Substitutions in a nanobody designed against RecJ

The target is the bacterial single-stranded-DNA-specific exonuclease RecJ.

Target sequence: MTLQMLHKEYRVDKTRIGFIKFIFEAYEGIAVVTTLDARTGHVRFAIAPDQVEEAFQIIADLKKDVEFHAL

Starting nanobody, numbered sequentially rather than by an antibody scheme: QVQLVESGGGSVQAGGSLRLSCAASGVTGPIEVMGWFRQAPGKQREFVAAIDTGDGIQYYADSVKGRFTITRDNAKNTMYLQMDSLKPEDTAVYYCNALLEISPGISALYWGQGTQVTVSS

The two are predicted to dock like this:
Amino acid sequence: MTLQMLHKEYRVDKTRIGFIKFIFEAYEGIAVVTTLDARTGHVRFAIAPDQVEEAFQIIADLKKDVEFHAL
Amino acid sequence: QVQLVESGGGSVQAGGSLRLSCAASGVTGPIEVMGWFRQAPGKQREFVAAIDTGDGIQYYADSVKGRFTITRDNAKNTMYLQMDSLKPEDTAVYYCNALLEISPGISALYWGQGTQVTVSS
Repeated sequence: MTLQMLHKEYRVDKTRIGFIKFIFEAYEGIAVVTTLDARTGHVRFAIAPDQVEEAFQIIADLKKDVEFHAL
Repeated sequence: QVQLVESGGGSVQAGGSLRLSCAASGVTGPIEVMGWFRQAPGKQREFVAAIDTGDGIQYYADSVKGRFTITRDNAKNTMYLQMDSLKPEDTAVYYCNALLEISPGISALYWGQGTQVTVSS
């Protein structure tokens, strides 16, 4: 059995992508955030399978400042 | 190579102030965000403040809102953290960091060496 990254995609305010990446890169081993389309605010989270709950806790906290629309 | 150098740490009594500086050098691409994290002994590193280099929007952890102010000197690739009304629980090593775009859609976070802040009661 191979554990794979969980991919989740969102549309966010494009001007907040940098802060989202800044936070997730600082908490090593949780998720990598890739910008798929900067103009529309389309981002992908590659979440470590054993960190799913932590990743969503961080997203929930970020929602205080940033709107996330699941895709 | 990219280097971030903190300065301005030290010891201060509770209620006092300190100003931290972070100078970036060796940067060959755009800096997206600059900020500060801190780590107290035996604790995980925690977010303190950040500033978006494009529009200047500032972010703060709840524990420091109203007491800390992050600013940036656009001309010098230097960021500052003004820390007022310091409390013993602010005692930590403070790390500056910067998020750089290293290829389209991909960014990397760079860290400084850390500067000690000690707040005595």

The structures and binding effects described here are plausible, but all are computed predictions, not measurements.

Binder L109, in CDR3, rests against target F22, E25 and A26. What's the verdict on L109V? Neutral: predicted binding is about the same, so the starting design remains the parent sequence, the one each variant is built from and compared with. Valine reaches only E25, and binder D52 loses its salt bridge to target R16, suggesting that the missing contacts are dispensable.

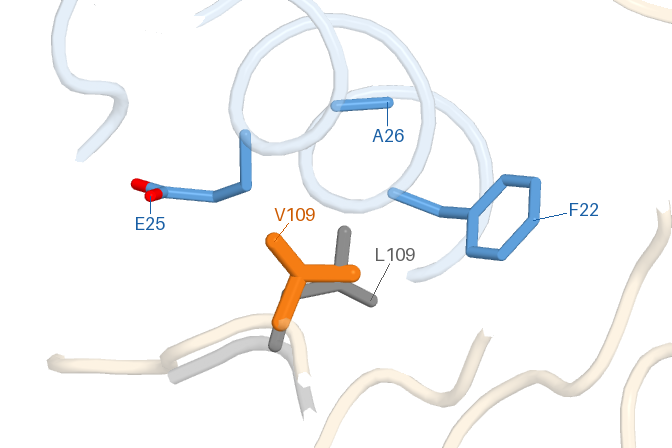
L109V beside target F22, E25 and A26, with the old side chain gray, the new one orange and target residues blue. These views use one predicted model apiece and draw its polar contacts as dashes; only those that persist from model to model count as bonds in the text.

Binder Y59 hydrogen-bonds to target R16 and lies against it and F19, while binder S107 grazes target K21 and E25. How does Y59F with S107I rate? Neutral, most likely, and neither is kept. Phenylalanine loses the hydrogen bond but holds both neighbours and adds target D65, while isoleucine settles against K21 and E25. The gains may offset the loss.

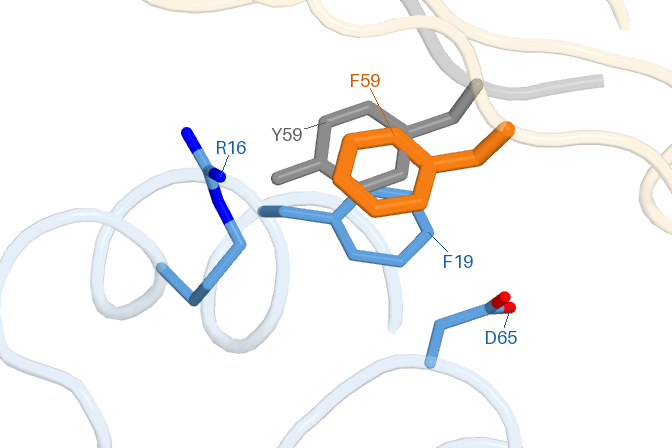
Y59F with target R16, F19 and D65.

Binder V33 touches target G18 and F22, and binder D52 pairs with target R16. Would V33T with D52Q give a better binder? No, a worse one is predicted. Threonine keeps F22 and hydrogen-bonds to the G18 backbone, and glutamine bonds to the backbone of target T15. Binder positions 52 and 55 both lose their salt bridges to R16. A polar group beside F22 may be costly, but the pair leaves the cause open.

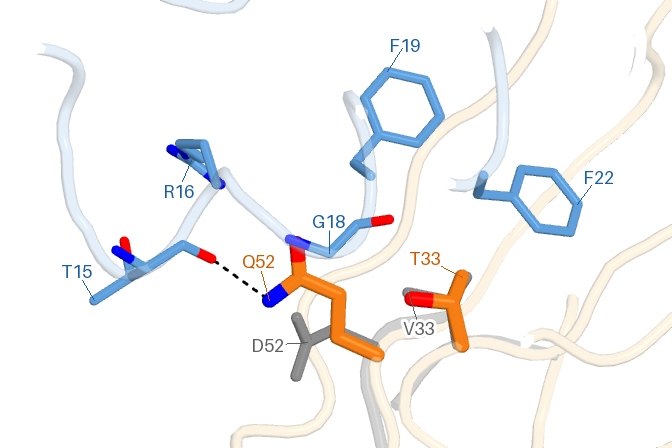
V33T and D52Q with target T15, R16, G18 and F22.

Binder D52 and Y59 both engage target R16, and Y59 also covers target F19. What's the verdict on D52E with Y59I? Unfavourable, with weaker predicted binding. Glutamate preserves the salt bridge, whereas isoleucine touches only F19. Losing the aromatic ring against R16 is a plausible cause, though it is not tested alone.

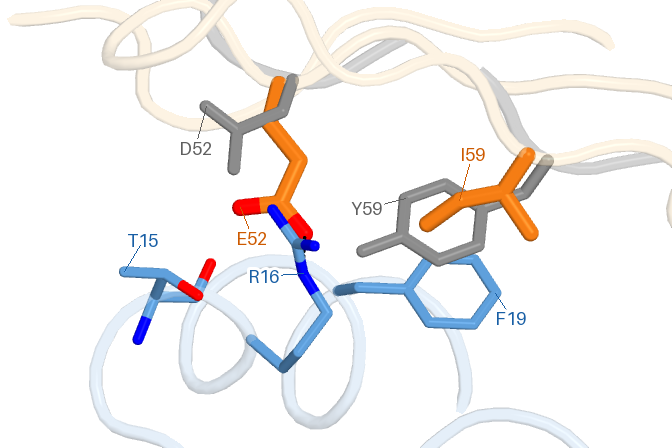
D52E and Y59I with target T15, R16 and F19.

Binder L99, in CDR3, nestles among target G18, K21 and F22. How should we rate L99G? Harmful, by the prediction. Glycine only brushes F22, and binder Y59 stops leaning on target R16. Removing the side chain probably leaves a hydrophobic gap.

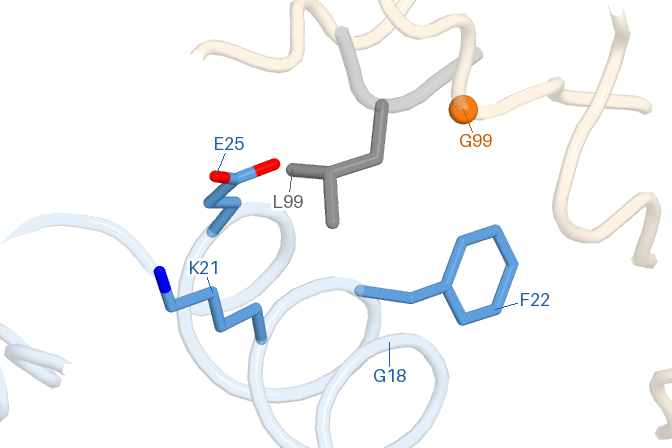
L99G with target G18, K21 and F22.

Binder A50, in CDR2, sits against target F19 and F22. Would ordering A50L get us a better binder? No, a far worse one is expected. No reliable bound arrangement emerges, perhaps because leucine has no room beside the two rings.

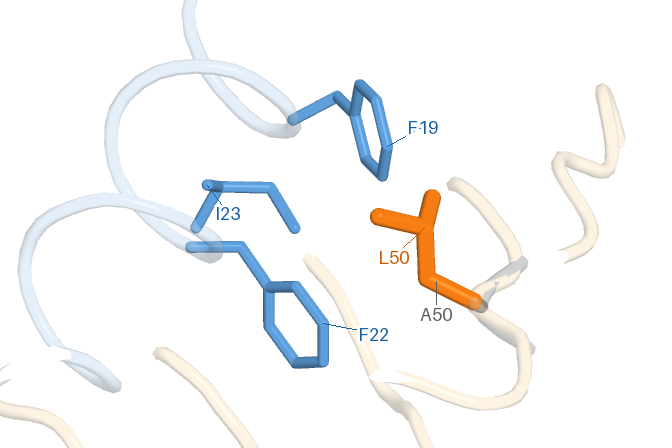
A50L overlaid on the parent's pose, with target F19, F22 and I23.

Back in CDR1, binder V33 meets target G18 and F22. What's the verdict on V33W? Strongly unfavourable, with much weaker predicted binding. The nanobody cannot be placed with confidence, and tryptophan is probably too bulky for a space that fits valine.

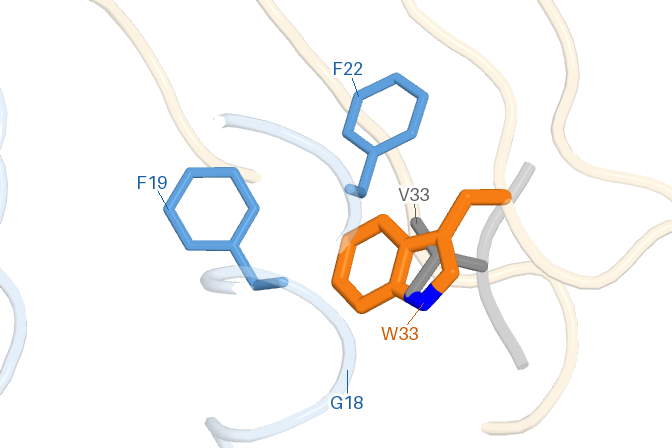
V33W with target G18, F19 and F22.

Binder S107 skims target K21 and E25, and binder L109 contacts target F22, E25 and A26. How does S107R with L109H rate? Very harmful, according to the prediction. Arginine finds no lasting partner, histidine touches only E25, and binder Y59 loses its packing against target R16. Valine at 109 gives up F22 and A26 harmlessly, so histidine's polarity or the positive charge near K21 may matter more than those lost contacts.

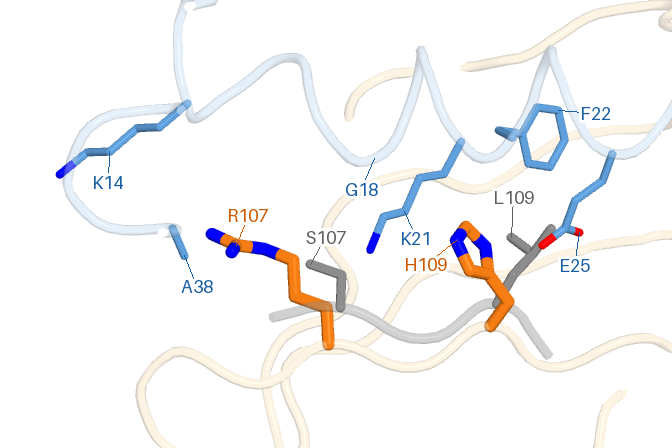
S107R and L109H near target K21, F22 and E25, with the parent overlaid on the new pose.

Binder G35, in CDR1, lies just within reach of target F22. Would G35A make a better binder? No, the prediction is far worse. There is no trustworthy complex to inspect, but even one methyl group may crowd F22.

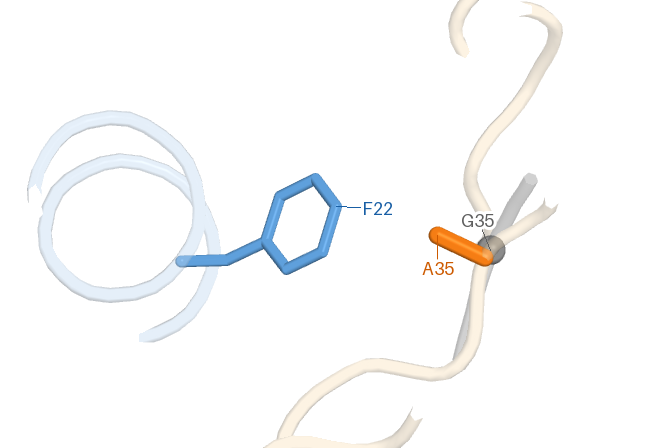
G35A with target F22.

Binder I57, in CDR2, leans on target R16. What's the verdict on I57E? Neutral: computed binding hardly changes, and the parent sequence stays. Despite its opposite charge, glutamate only grazes R16, and binder D52 loses its salt bridge there. Another acid near this arginine seems to add nothing.

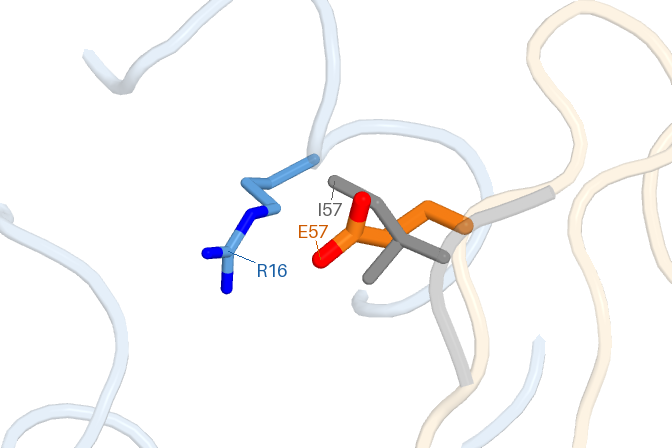
I57E with target R16.

Binder A50 adjoins target F19 and F22, while binder S107 lightly meets target K21 and E25. How would you rate A50D with S107Y? Very harmful, most likely. No dependable pose is predicted. Burying a charge against two phenylalanines is the likelier problem, although the tyrosine may contribute.

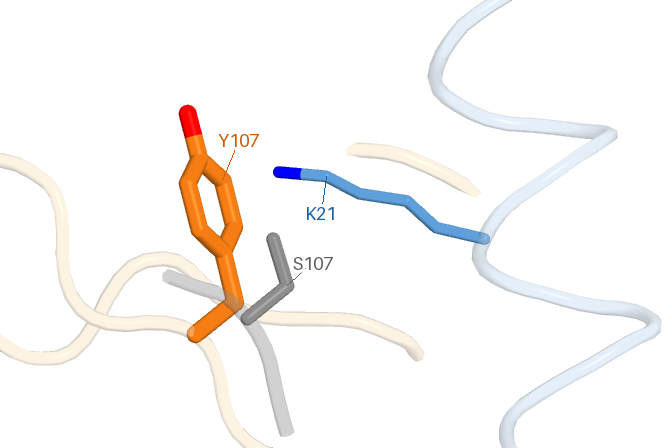
S107Y overlaid on the parent's pose, with target K21.

Binder G105, in CDR3, hydrogen-bonds through its backbone to target K21 and to the backbone of target T35. Would G105D give a better binder? Yes, a better one is predicted, and this variant becomes the parent sequence. Both bonds disappear, and aspartate only brushes target K21, T35 and A38, while the backbone of binder L109 gains a hydrogen bond to target E25. The loop may settle more favourably, but the contacts do not clearly explain the gain.

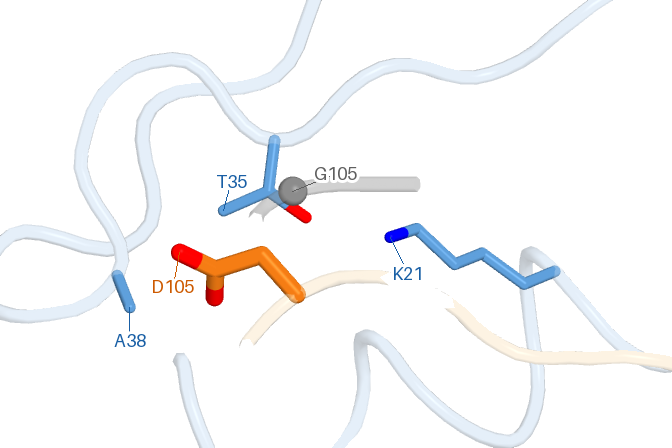
G105D with target K21, T35 and A38.

In this parent, binder D52 forms a salt bridge with target R16, and binder S107 scarcely reaches target E25. What's the verdict on D52Q with S107T? Favourable: predicted binding improves, and both substitutions join G105D in the parent sequence. Glutamine hydrogen-bonds to the backbone of target T15 and threonine to E25, apparently outweighing the R16 salt bridges lost from binder positions 52 and 55. Neither earns the credit alone, though the result casts suspicion on V33T in the earlier pairing.

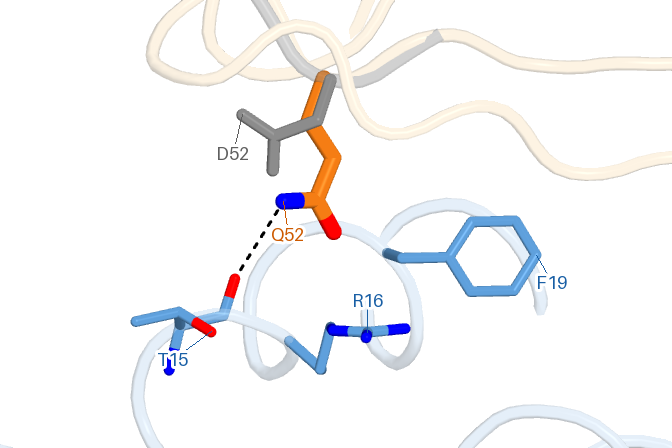
D52Q with target T15, R16 and F19.

Binder V33 still rests on target G18 and F22. How does V33S rate? Very harmful to predicted binding. Serine retains only F22, and the losses spread: binder Q52, I57 and L99 lose contacts with target T15, R16 and G18, respectively. Valine's compact hydrophobic bulk probably helps seat the neighbouring loops.

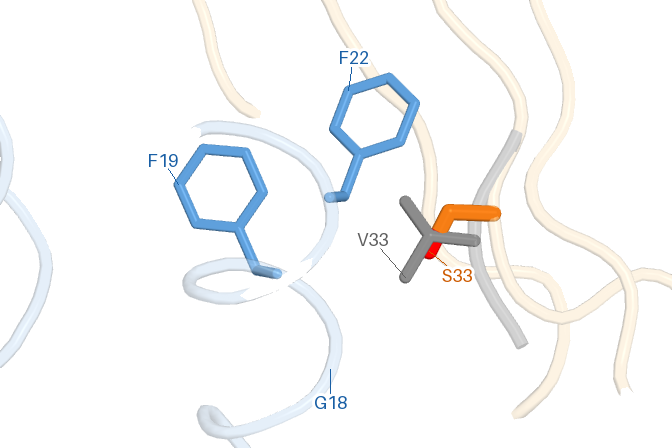
V33S with target G18, F19 and F22.

Binder Y59 now touches target R16, F19 and D65 and hydrogen-bonds to R16, while binder T107 bonds to target E25. Would ordering Y59N with T107G improve on the parent? No, a worse binder is expected. Asparagine keeps the R16 bond and F19 but covers less surface, and E25 loses its bonds to binder positions 107 and 109. New contacts from binder Q52 to R16 and F19 apparently cannot compensate. Either substitution could be responsible.

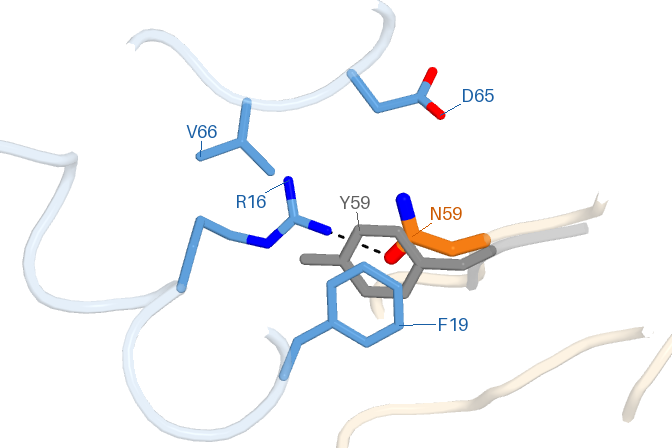
Y59N with target R16, F19 and D65.

Binder A50 remains against target F19 and F22. What's the verdict on A50G? Neutral: modelled binding is about equal, and alanine stays. Glycine makes no consistent contact, but binder V33 now reaches F19, perhaps making up the difference. This position seems to tolerate shrinking much better than growing.

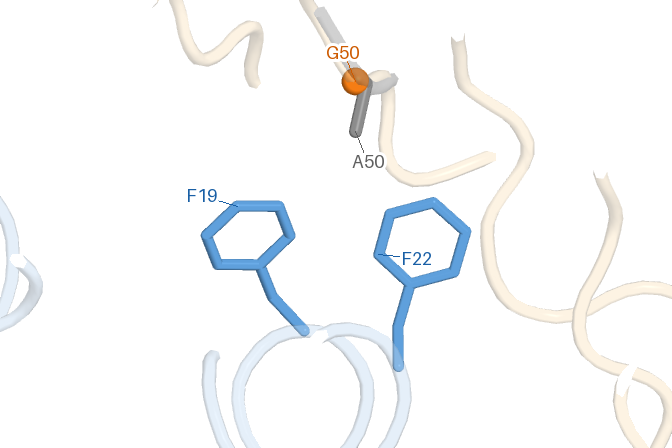
A50G with target F19 and F22.

Binder N97, at the base of CDR3, touches target F22. How should we rate N97V? Neutral, most likely, so it is not carried forward. Valine also meets F22 in the model, suggesting that size matters more here than polarity.

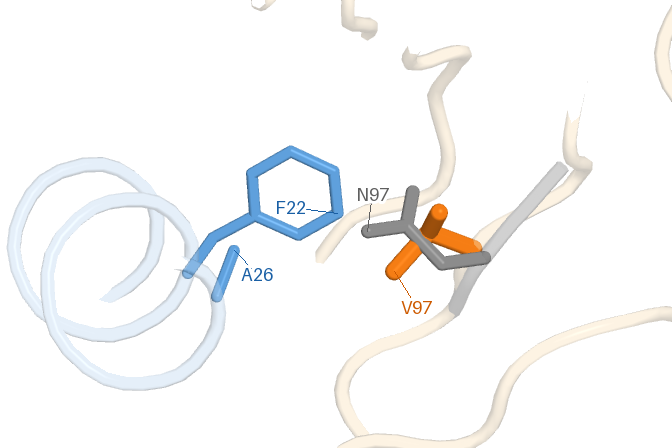
N97V with target F22 and A26.

Binder L99 spans target G18, K21 and F22. Would L99V give a better binder? No, it is predicted to be worse. Valine reaches only F22, binder T107 and L109 lose their bonds to target E25, and L109 leaves F22. Binder E101 gains a salt bridge to K21, and the backbone of binder P104 bonds to target K21 and T35. These additions seem unable to replace leucine's reach and the E25 bonds.

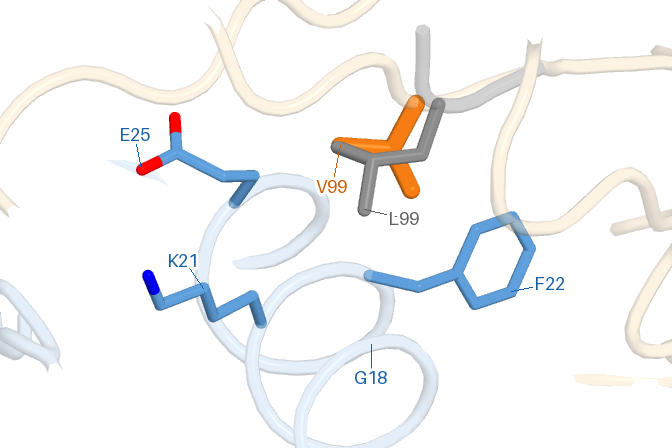
L99V with target G18, K21, F22 and E25.

The best design overall carries D52Q, G105D and S107T. It is predicted to be a far better binder than the starting nanobody, with a confidently modelled interface.

Final sequence: QVQLVESGGGSVQAGGSLRLSCAASGVTGPIEVMGWFRQAPGKQREFVAAIQTGDGIQYYADSVKGRFTITRDNAKNTMYLQMDSLKPEDTAVYYCNALLEISPDITALYWGQGTQVTVSS

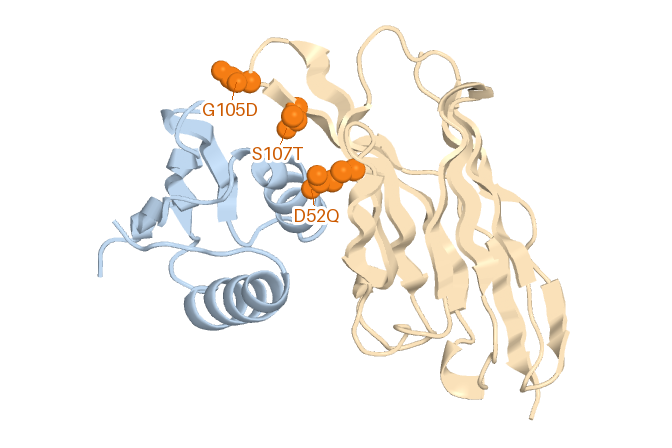
The final complex, with the target pale blue, the binder pale orange and the side chains changed by D52Q, G105D and S107T as orange spheres.

So what does this target want? The predictions favour a closely fitted, largely hydrophobic surface around its helical residues F19 and F22. On the binder, that means valine at 33, leucine at 99, glycine at 35, alanine or glycine at 50, and a modest side chain such as asparagine or valine at 97. An aromatic ring appears preferable at 59, while 109 accepts leucine or valine. Binder framework residues F37, F47 and W111 extend the cover over target I23, A26 and Y27, although no variant tests them.

Around that core, the predictions favour aspartate at binder 105, and glutamine at 52 together with threonine at 107, giving hydrogen bonds to the target's T15 backbone and E25. Binder D62 also pairs with target K64 in the final model, whereas salt bridges to target R16 appear optional. The predictions argue against added bulk at binder 33, 35 or 50, a small polar residue at 33, and a shorter side chain at 99. Less certainly, because the evidence comes from paired substitutions, they also discourage a charge at 50 and the combination of arginine at 107 with histidine at 109.